Side-chain requirements for a nanobody against an Acinetobacter Arm DNA-binding domain

The site on this Arm DNA-binding domain-containing protein from Acinetobacter poses a problem of mixed chemistry. Its strands and helix present aromatic and aliphatic groups beside charged ones, so a binder must cover nonpolar surface while finding partners for any polar groups it buries. Candidates were made by editing a nanobody, and each was compared with the best design so far, called the working design. All structures and changes in binding described here were computed, and none was measured.

Target sequence: MAKQSNKLTAKTVKNLEFDENKSNKYSDGGGLYLFTHKNGSKYWRMDYRRPITQKRNTLALGTYPQITLEQARIKRDEVKKM

Starting nanobody: QVQLVESGGGLVQPRGSLRLSCAASGFDISPLVMSWYRQAPGKEREMVSTIDLLLDDTNYSDSVKGRFTISRDNAKNTVYLHMNSLKPEDTAVYYCNADLYLPSPWGQGTQVTVSS

Predicted starting complex, target first:
Amino acid sequence: MAKQSNKLTAKTVKNLEFDENKSNKYSDGGGLYLFTHKNGSKYWRMDYRRPITQKRNTLALGTYPQITLEQARIKRDEVKKM
Amino acid sequence: QVQLVESGGGLVQPRGSLRLSCAASGFDISPLVMSWYRQAPGKEREMVSTIDLLLDDTNYSDSVKGRFTISRDNAKNTVYLHMNSLKPEDTAVYYCNADLYLPSPWGQGTQVTVSS
């Protein structure tokens, strides 16, 4: 059964920008999303549950384009193995 | 090297005030969620307050709501915990933490002691 992961493309990520009328959270699946900030920067973030407490938390995975979509996905997958 | 250094603790009378500082080096805090925790002797570490520096969204545990305020100074790469109306129950070592991809180190913390 196909999962709803890897939904973004490199082209989409490059072209996404802040829009005051939107949430500015663009999901790639698996808790990974790109956040477009009003300062013009784009941030990789991830929602996950801590292994022990099962509390939801938000991790910063880095800033686009220093961290590419592919690198962000690697980070997401490593966090999920923990 | 990624480092968080807590400071500003001390001995204070009940109903007193303190400001704790959490200075970060080796990374920029501005896109992160930063948190304060505390640990009293014989107890588990507990969350006190969080701030999502990207969204400017704050949260507080019920035990400190209305008495503690979390804030930031991005130019100094620093987060603060303003503690007012202190009680003996607030006695603990206070730690800050950053929600980084790689686990950020915990510092030594800063001791807050509220006299009885």

Residues are numbered sequentially along each chain, without an antibody numbering scheme, and all edits are in the nanobody. In the starting model, CDR1 and CDR2 lay against target strand residues F35, H37, Y43 and R45, while CDR3 ran beside target A60 and reached the helix bearing K75, E78 and V79.

1. The candidate combining L32Y in CDR1 with L54S in CDR2 had much lower predicted affinity. Binder L32 had only grazed target R45 and A60, whereas L54 had nestled among target F35, H37, Y43 and R45. The edited nanobody could not be placed reliably. Serine probably left that largely aromatic patch uncovered, although the bulky tyrosine may also have interfered.

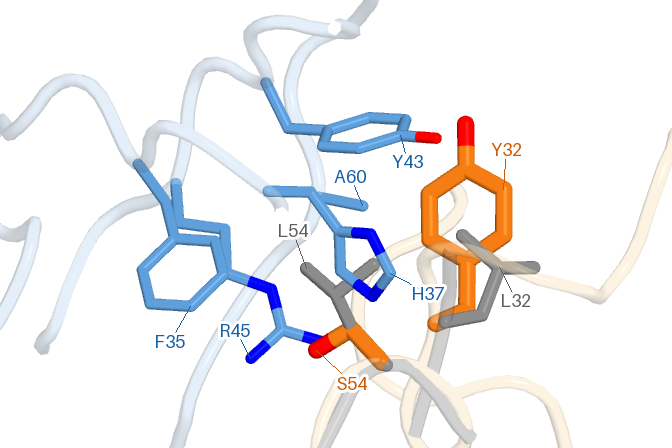
L54S and L32Y overlaid on the earlier pose near target F35, H37, Y43, R45 and A60, with old side chains in gray, new ones in orange and target residues in blue. Throughout, dashed lines are the polar contacts of just the one model drawn; only those that persist from model to model count as bonds in the text.

2. For L54I alone, the predicted effect was negative. Isoleucine touched the same target residues as leucine, F35, H37, Y43 and R45, so the contacts do not explain the loss. The two side chains are isomers, and branching nearer the backbone may have given a poorer fit to this patch.

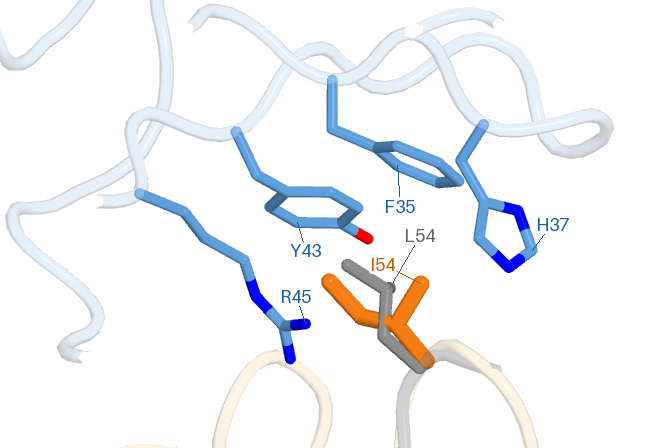
L54I beside target F35, H37, Y43 and R45.

3. P31G, in CDR1, lowered predicted affinity. The proline had rested against target Y43 while its backbone hydrogen-bonded to target R45, and with glycine no dependable binding pose emerged. Glycine can make the same backbone bond, so the likelier causes were the loss of the ring's nonpolar surface and of its restraint on the loop.

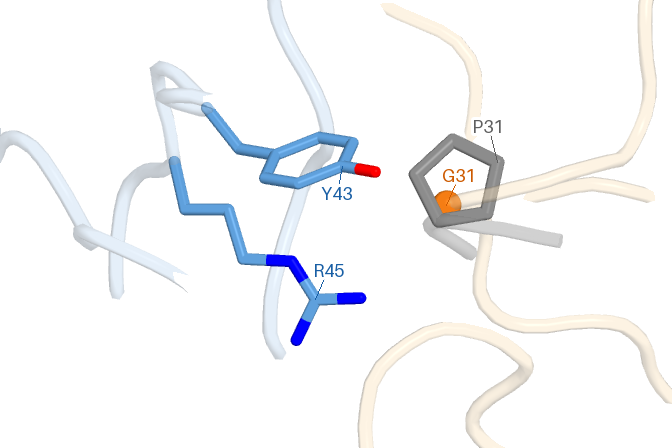
P31G with target Y43 and R45.

4. With Y101V in CDR3, predicted affinity was lower. The tyrosine had lain against target L61, K75 and V79, hydrogen-bonded to target E78 and paired its backbone with that of target A60. Valine kept only the contact with L61. It was apparently too short to reach the helix, and the loss of the backbone bond suggests that the side chain also helped to seat the loop.

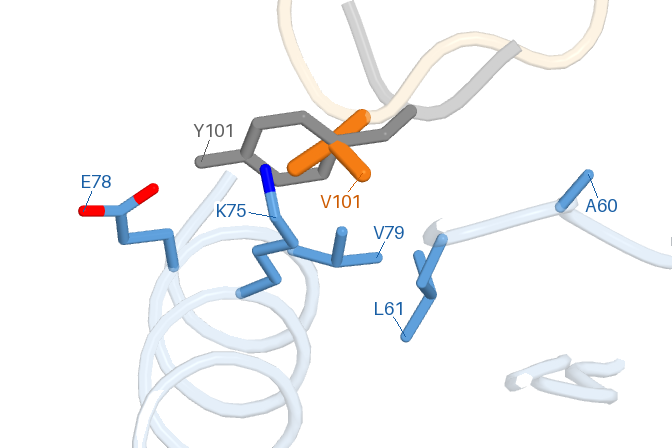
Y101V with target A60, L61, K75, E78 and V79.

5. Pairing L55W in CDR2 with Y101H had a strongly negative predicted effect. Binder L55 had touched target F35, and Y101 had spanned the gap from strand to helix, but the candidate's position on the target was uncertain. Histidine is shorter and more polar than tyrosine, and tryptophan much bulkier than leucine, so either could have been responsible.

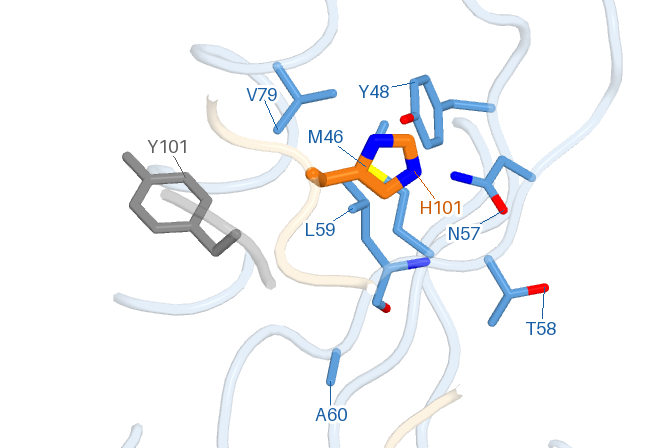
Y101H overlaid on the earlier pose, with target residues including Y48, L59, A60 and V79.

6. L54F together with Y101R gave far lower predicted affinity. The leucine's contacts around target F35 and the tyrosine's contacts with the helix gave way to a complex that could not be modelled convincingly. Phenylalanine may have crowded the aromatic patch, while arginine, though able in principle to pair with target E78, would bring a positive charge near target K75. The two effects could not be separated.

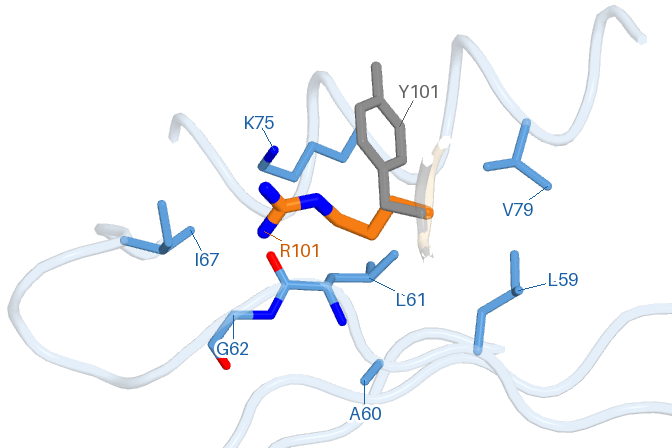
Y101R overlaid on the earlier pose, near target A60, L61, K75 and V79.

7. For L100M, in CDR3, the predicted effect was positive. Methionine, like leucine before it, made only glancing contact with target L59 and A60, which leaves the gain unexplained by this residue's contacts. Its flexible, unbranched chain may have let the loop settle more comfortably beside the strand. This candidate became the working design.

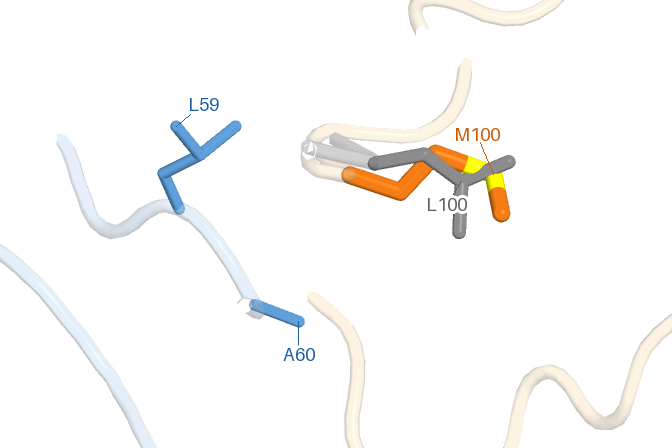
L100M beside target L59 and A60.

8. Predicted affinity fell sharply when P31G was combined with L54G. Both original side chains had touched target Y43, and the leucine had also covered target F35, H37 and R45. No credible pose remained. Two glycines presumably stripped nonpolar surface from the same patch while loosening both loops, and the working design was retained.

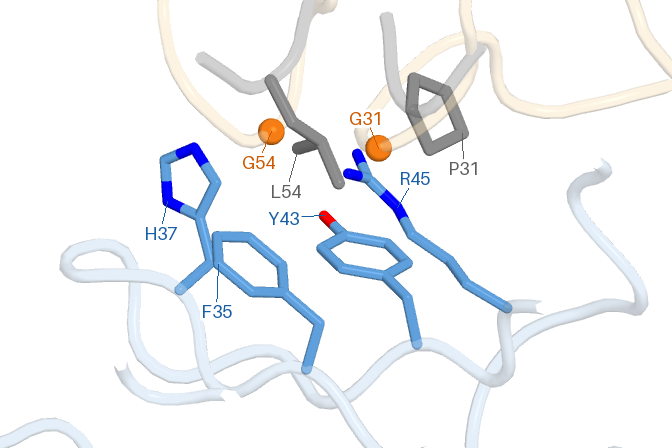
L54G and P31G with target F35, H37, Y43 and R45.

9. V33I in CDR1 with D99Q in CDR3 left predicted affinity essentially unchanged. Isoleucine made firm contact with target T58, which valine had only brushed. In the working design, D99 had hydrogen-bonded to target Y48 and N57, leaned against Y48 and formed a salt bridge with target R50. Glutamine exchanged these for a hydrogen bond to the T58 backbone, keeping the backbone pairing with target A60. Binder Y37 also lost its hydrogen bond to R50. Gains and losses may have cancelled, and neither edit was kept.

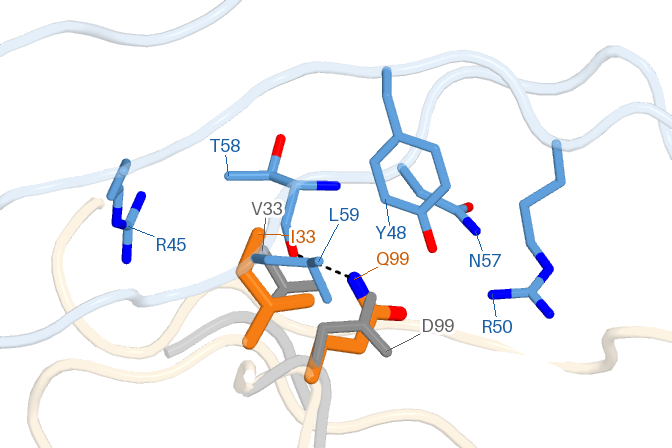
D99Q and V33I with target R45, Y48, R50, N57, T58 and L59.

10. The predicted effect of Y101N was negative. Like valine, asparagine still touched target L61 but lost the helix contacts and the backbone bond to target A60. A new contact between binder V33 and target T58 did not compensate. Since a short polar residue and a short nonpolar one lost the same interactions, the tyrosine's reach probably mattered.

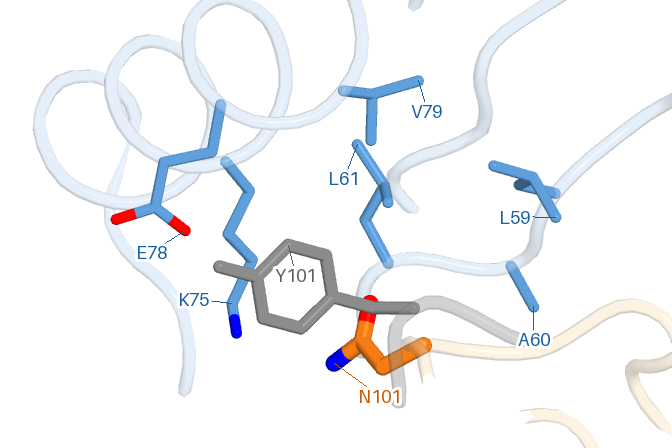
Y101N with target L59, A60, L61, K75, E78 and V79.

11. S30I in CDR1, combined with D99Q, raised predicted affinity. Serine had had no consistent partner, whereas isoleucine lay against the rings of target H37 and Y43. Glutamine again traded the aspartate's side-chain interactions for a bond to the target T58 backbone. Binder V33 gained contact with T58, and binder Y37 lost its bond to target R50. Because D99Q had been part of a neutral pair in candidate 9, the added nonpolar contact is the likelier source of the gain, though it was not tested alone. Both edits entered the working design.

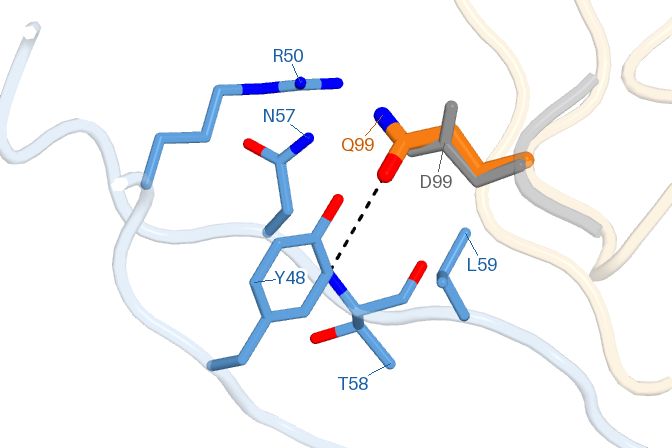
D99Q with target Y48, R50, N57, T58 and L59.

12. D52Q in CDR2 with Y101E produced a large drop in predicted affinity. The nanobody adopted a different pose, in which the salt bridge from binder D52 to target R45 was gone and the glutamine bonded instead to the target A60 backbone. Glutamate at 101 left the helix and merely skimmed target H37 and R45. Removing the charge pair and introducing an acid that would have faced target E78 could each have disfavored the original pose.

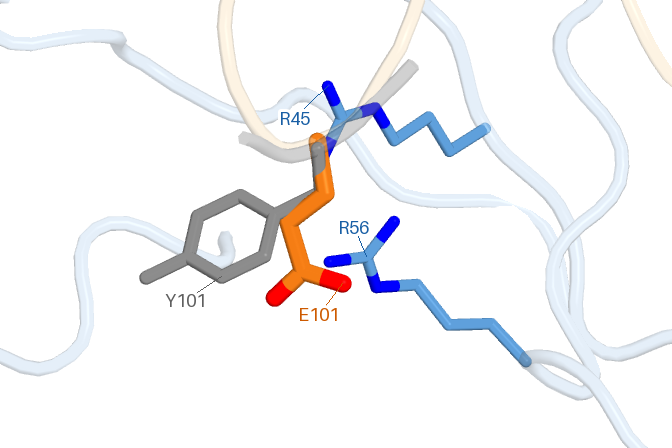
Y101E with target R45 and R56, the old binder overlaid on the new pose.

13. The candidate carrying I30S and M100A had lower predicted affinity. Restoring serine removed the contacts with target H37 and Y43, while alanine remained as marginal to target L59 and A60 as methionine had been. This is consistent with a useful role for I30, but position 100 had already affected the prediction without any change in its own contacts and may have contributed.

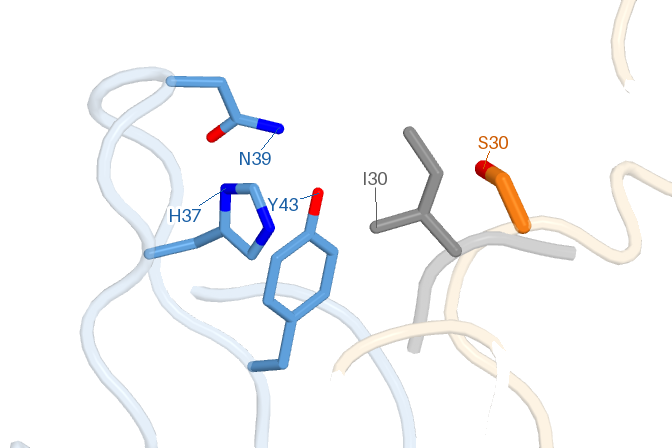
I30S with target H37, N39 and Y43.

14. For I30N with V33I, the predicted effect was strongly negative. Asparagine found no stable partner where isoleucine had covered target H37 and Y43. The larger residue at binder position 33 kept contact with target T58 and added target R45. As V33I had appeared in a neutral pair, suspicion falls mainly on the polar residue at 30, although crowding at 33 cannot be excluded.

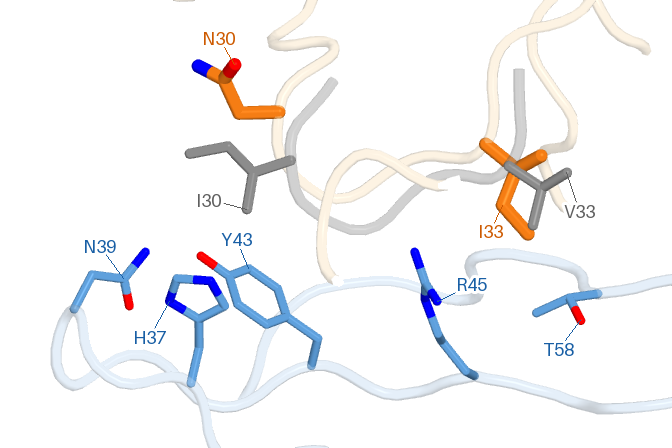
V33I and I30N with target H37, N39, Y43, R45 and T58.

15. L102V, in CDR3, made no appreciable difference to predicted affinity. Neither leucine nor valine engaged the target consistently, so shortening the side chain probably removed nothing that the interface used. The edit was not carried forward.

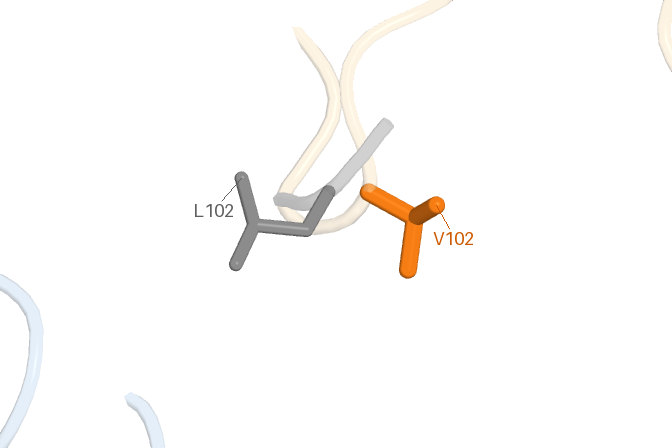
L102V, with no target residue close enough to be drawn.

16. Predicted affinity was lower with P31D and Q99M. Aspartate preserved the proline's contact with target Y43 and backbone bond to target R45, but neighboring binder I30 lost its hold on target H37 and Y43. Methionine kept the backbone pairing with target A60 and replaced the bond to the target T58 backbone with contacts to target N57 and L59. The proline may have served partly to position I30, though the methionine could share responsibility.

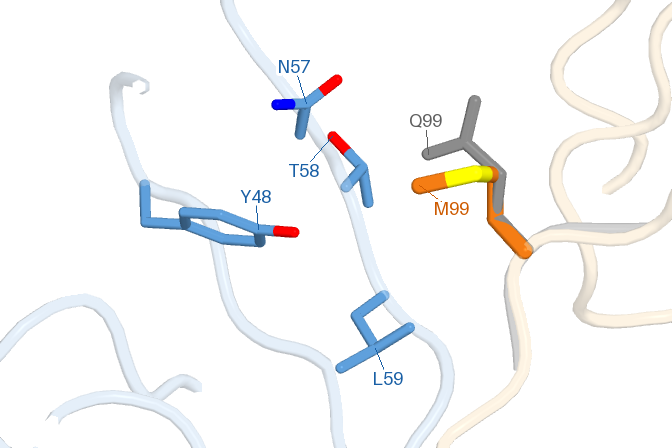
Q99M with target Y48, N57, T58 and L59.

17. V33T with Q99M had a large negative predicted effect. Threonine only brushed target R45 and T58, whereas valine had sat firmly against T58. Methionine retained just the backbone pairing with target A60. Threonine is close to valine in size, so placing a hydroxyl at a nonpolar contact may have been costly, but Q99M was common to this candidate and the previous one and may have hurt both.

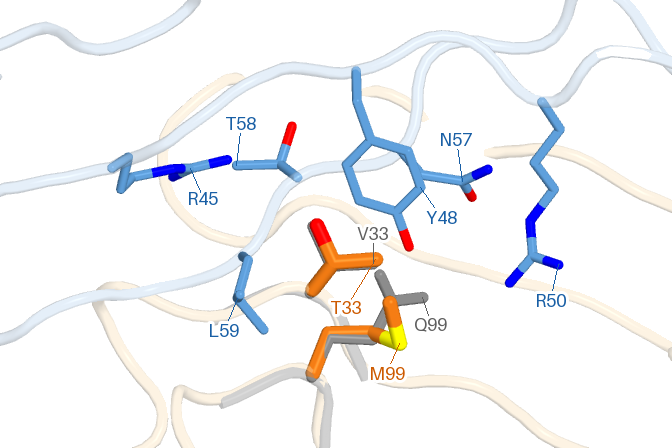
Q99M and V33T with target R45, Y48, R50, N57, T58 and L59.

18. L32V combined with L55M gave higher predicted affinity. Valine stayed at the fringe of target R45 and A60, and methionine lay against target F35 as leucine had. The changes appeared elsewhere, as binder D28 gained a hydrogen bond to target Y43 and Q99 lost its bond to the target T58 backbone. A small readjustment of the loops is plausible, but neither edit can be credited alone. Both were adopted.

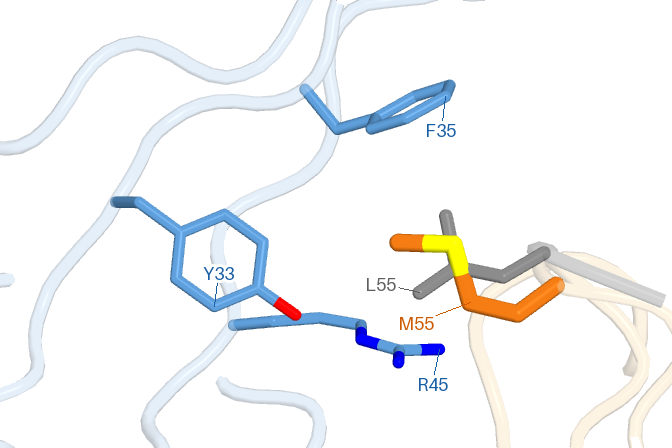
L55M with target Y33, F35 and R45.

Candidate 18 was the best design overall. It carried S30I, L32V, L55M, D99Q and L100M, its interface was modelled with confidence, and its predicted affinity was much higher than that of the starting nanobody.

Final nanobody: QVQLVESGGGLVQPRGSLRLSCAASGFDIIPVVMSWYRQAPGKEREMVSTIDLLMDDTNYSDSVKGRFTISRDNAKNTVYLHMNSLKPEDTAVYYCNAQMYLPSPWGQGTQVTVSS

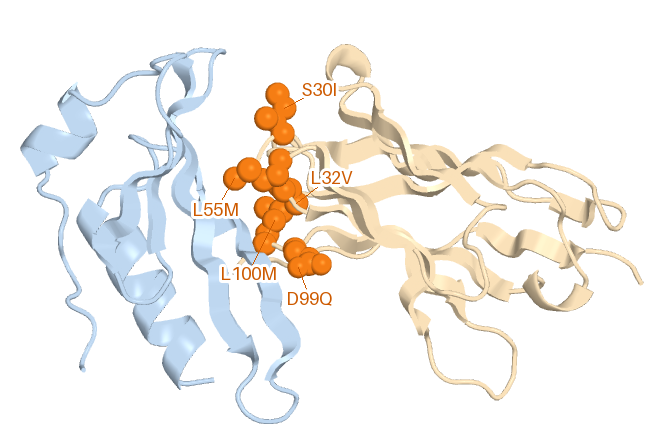
The final complex, with the target in pale blue, the binder in pale orange and side chains that differ from the start as orange spheres.

Taken together, the predictions favored a binder that covered the target's aromatic patch and also reached its helix. At the patch formed by target F35, H37, Y43 and R45, they favored leucine at binder position 54 and proline at 31, flanked by nonpolar residues such as I30 and M55. Binder D52 supplied the counter-charge to R45, and D28 a hydrogen bond to Y43. At the helix they favored tyrosine at 101, whose ring lay against target L61, K75 and V79 and whose hydroxyl could reach E78. Between these regions, the backbones of binder residues 99 and 101 paired with target A60, and binder V33 met target T58. Position 99 accommodated aspartate or glutamine, and methionine was preferred to leucine at 100.

The predictions argued against shortening the side chain at 101, glycine at 31 and even the conservative change to isoleucine at 54. With less certainty, because the edits came in pairs, they also disfavored polar residues at 30 and 33, large aromatics at 32, 54 and 55, small residues at 54, charged residues at 31 and 101, methionine at 99 and loss of the acid at 52.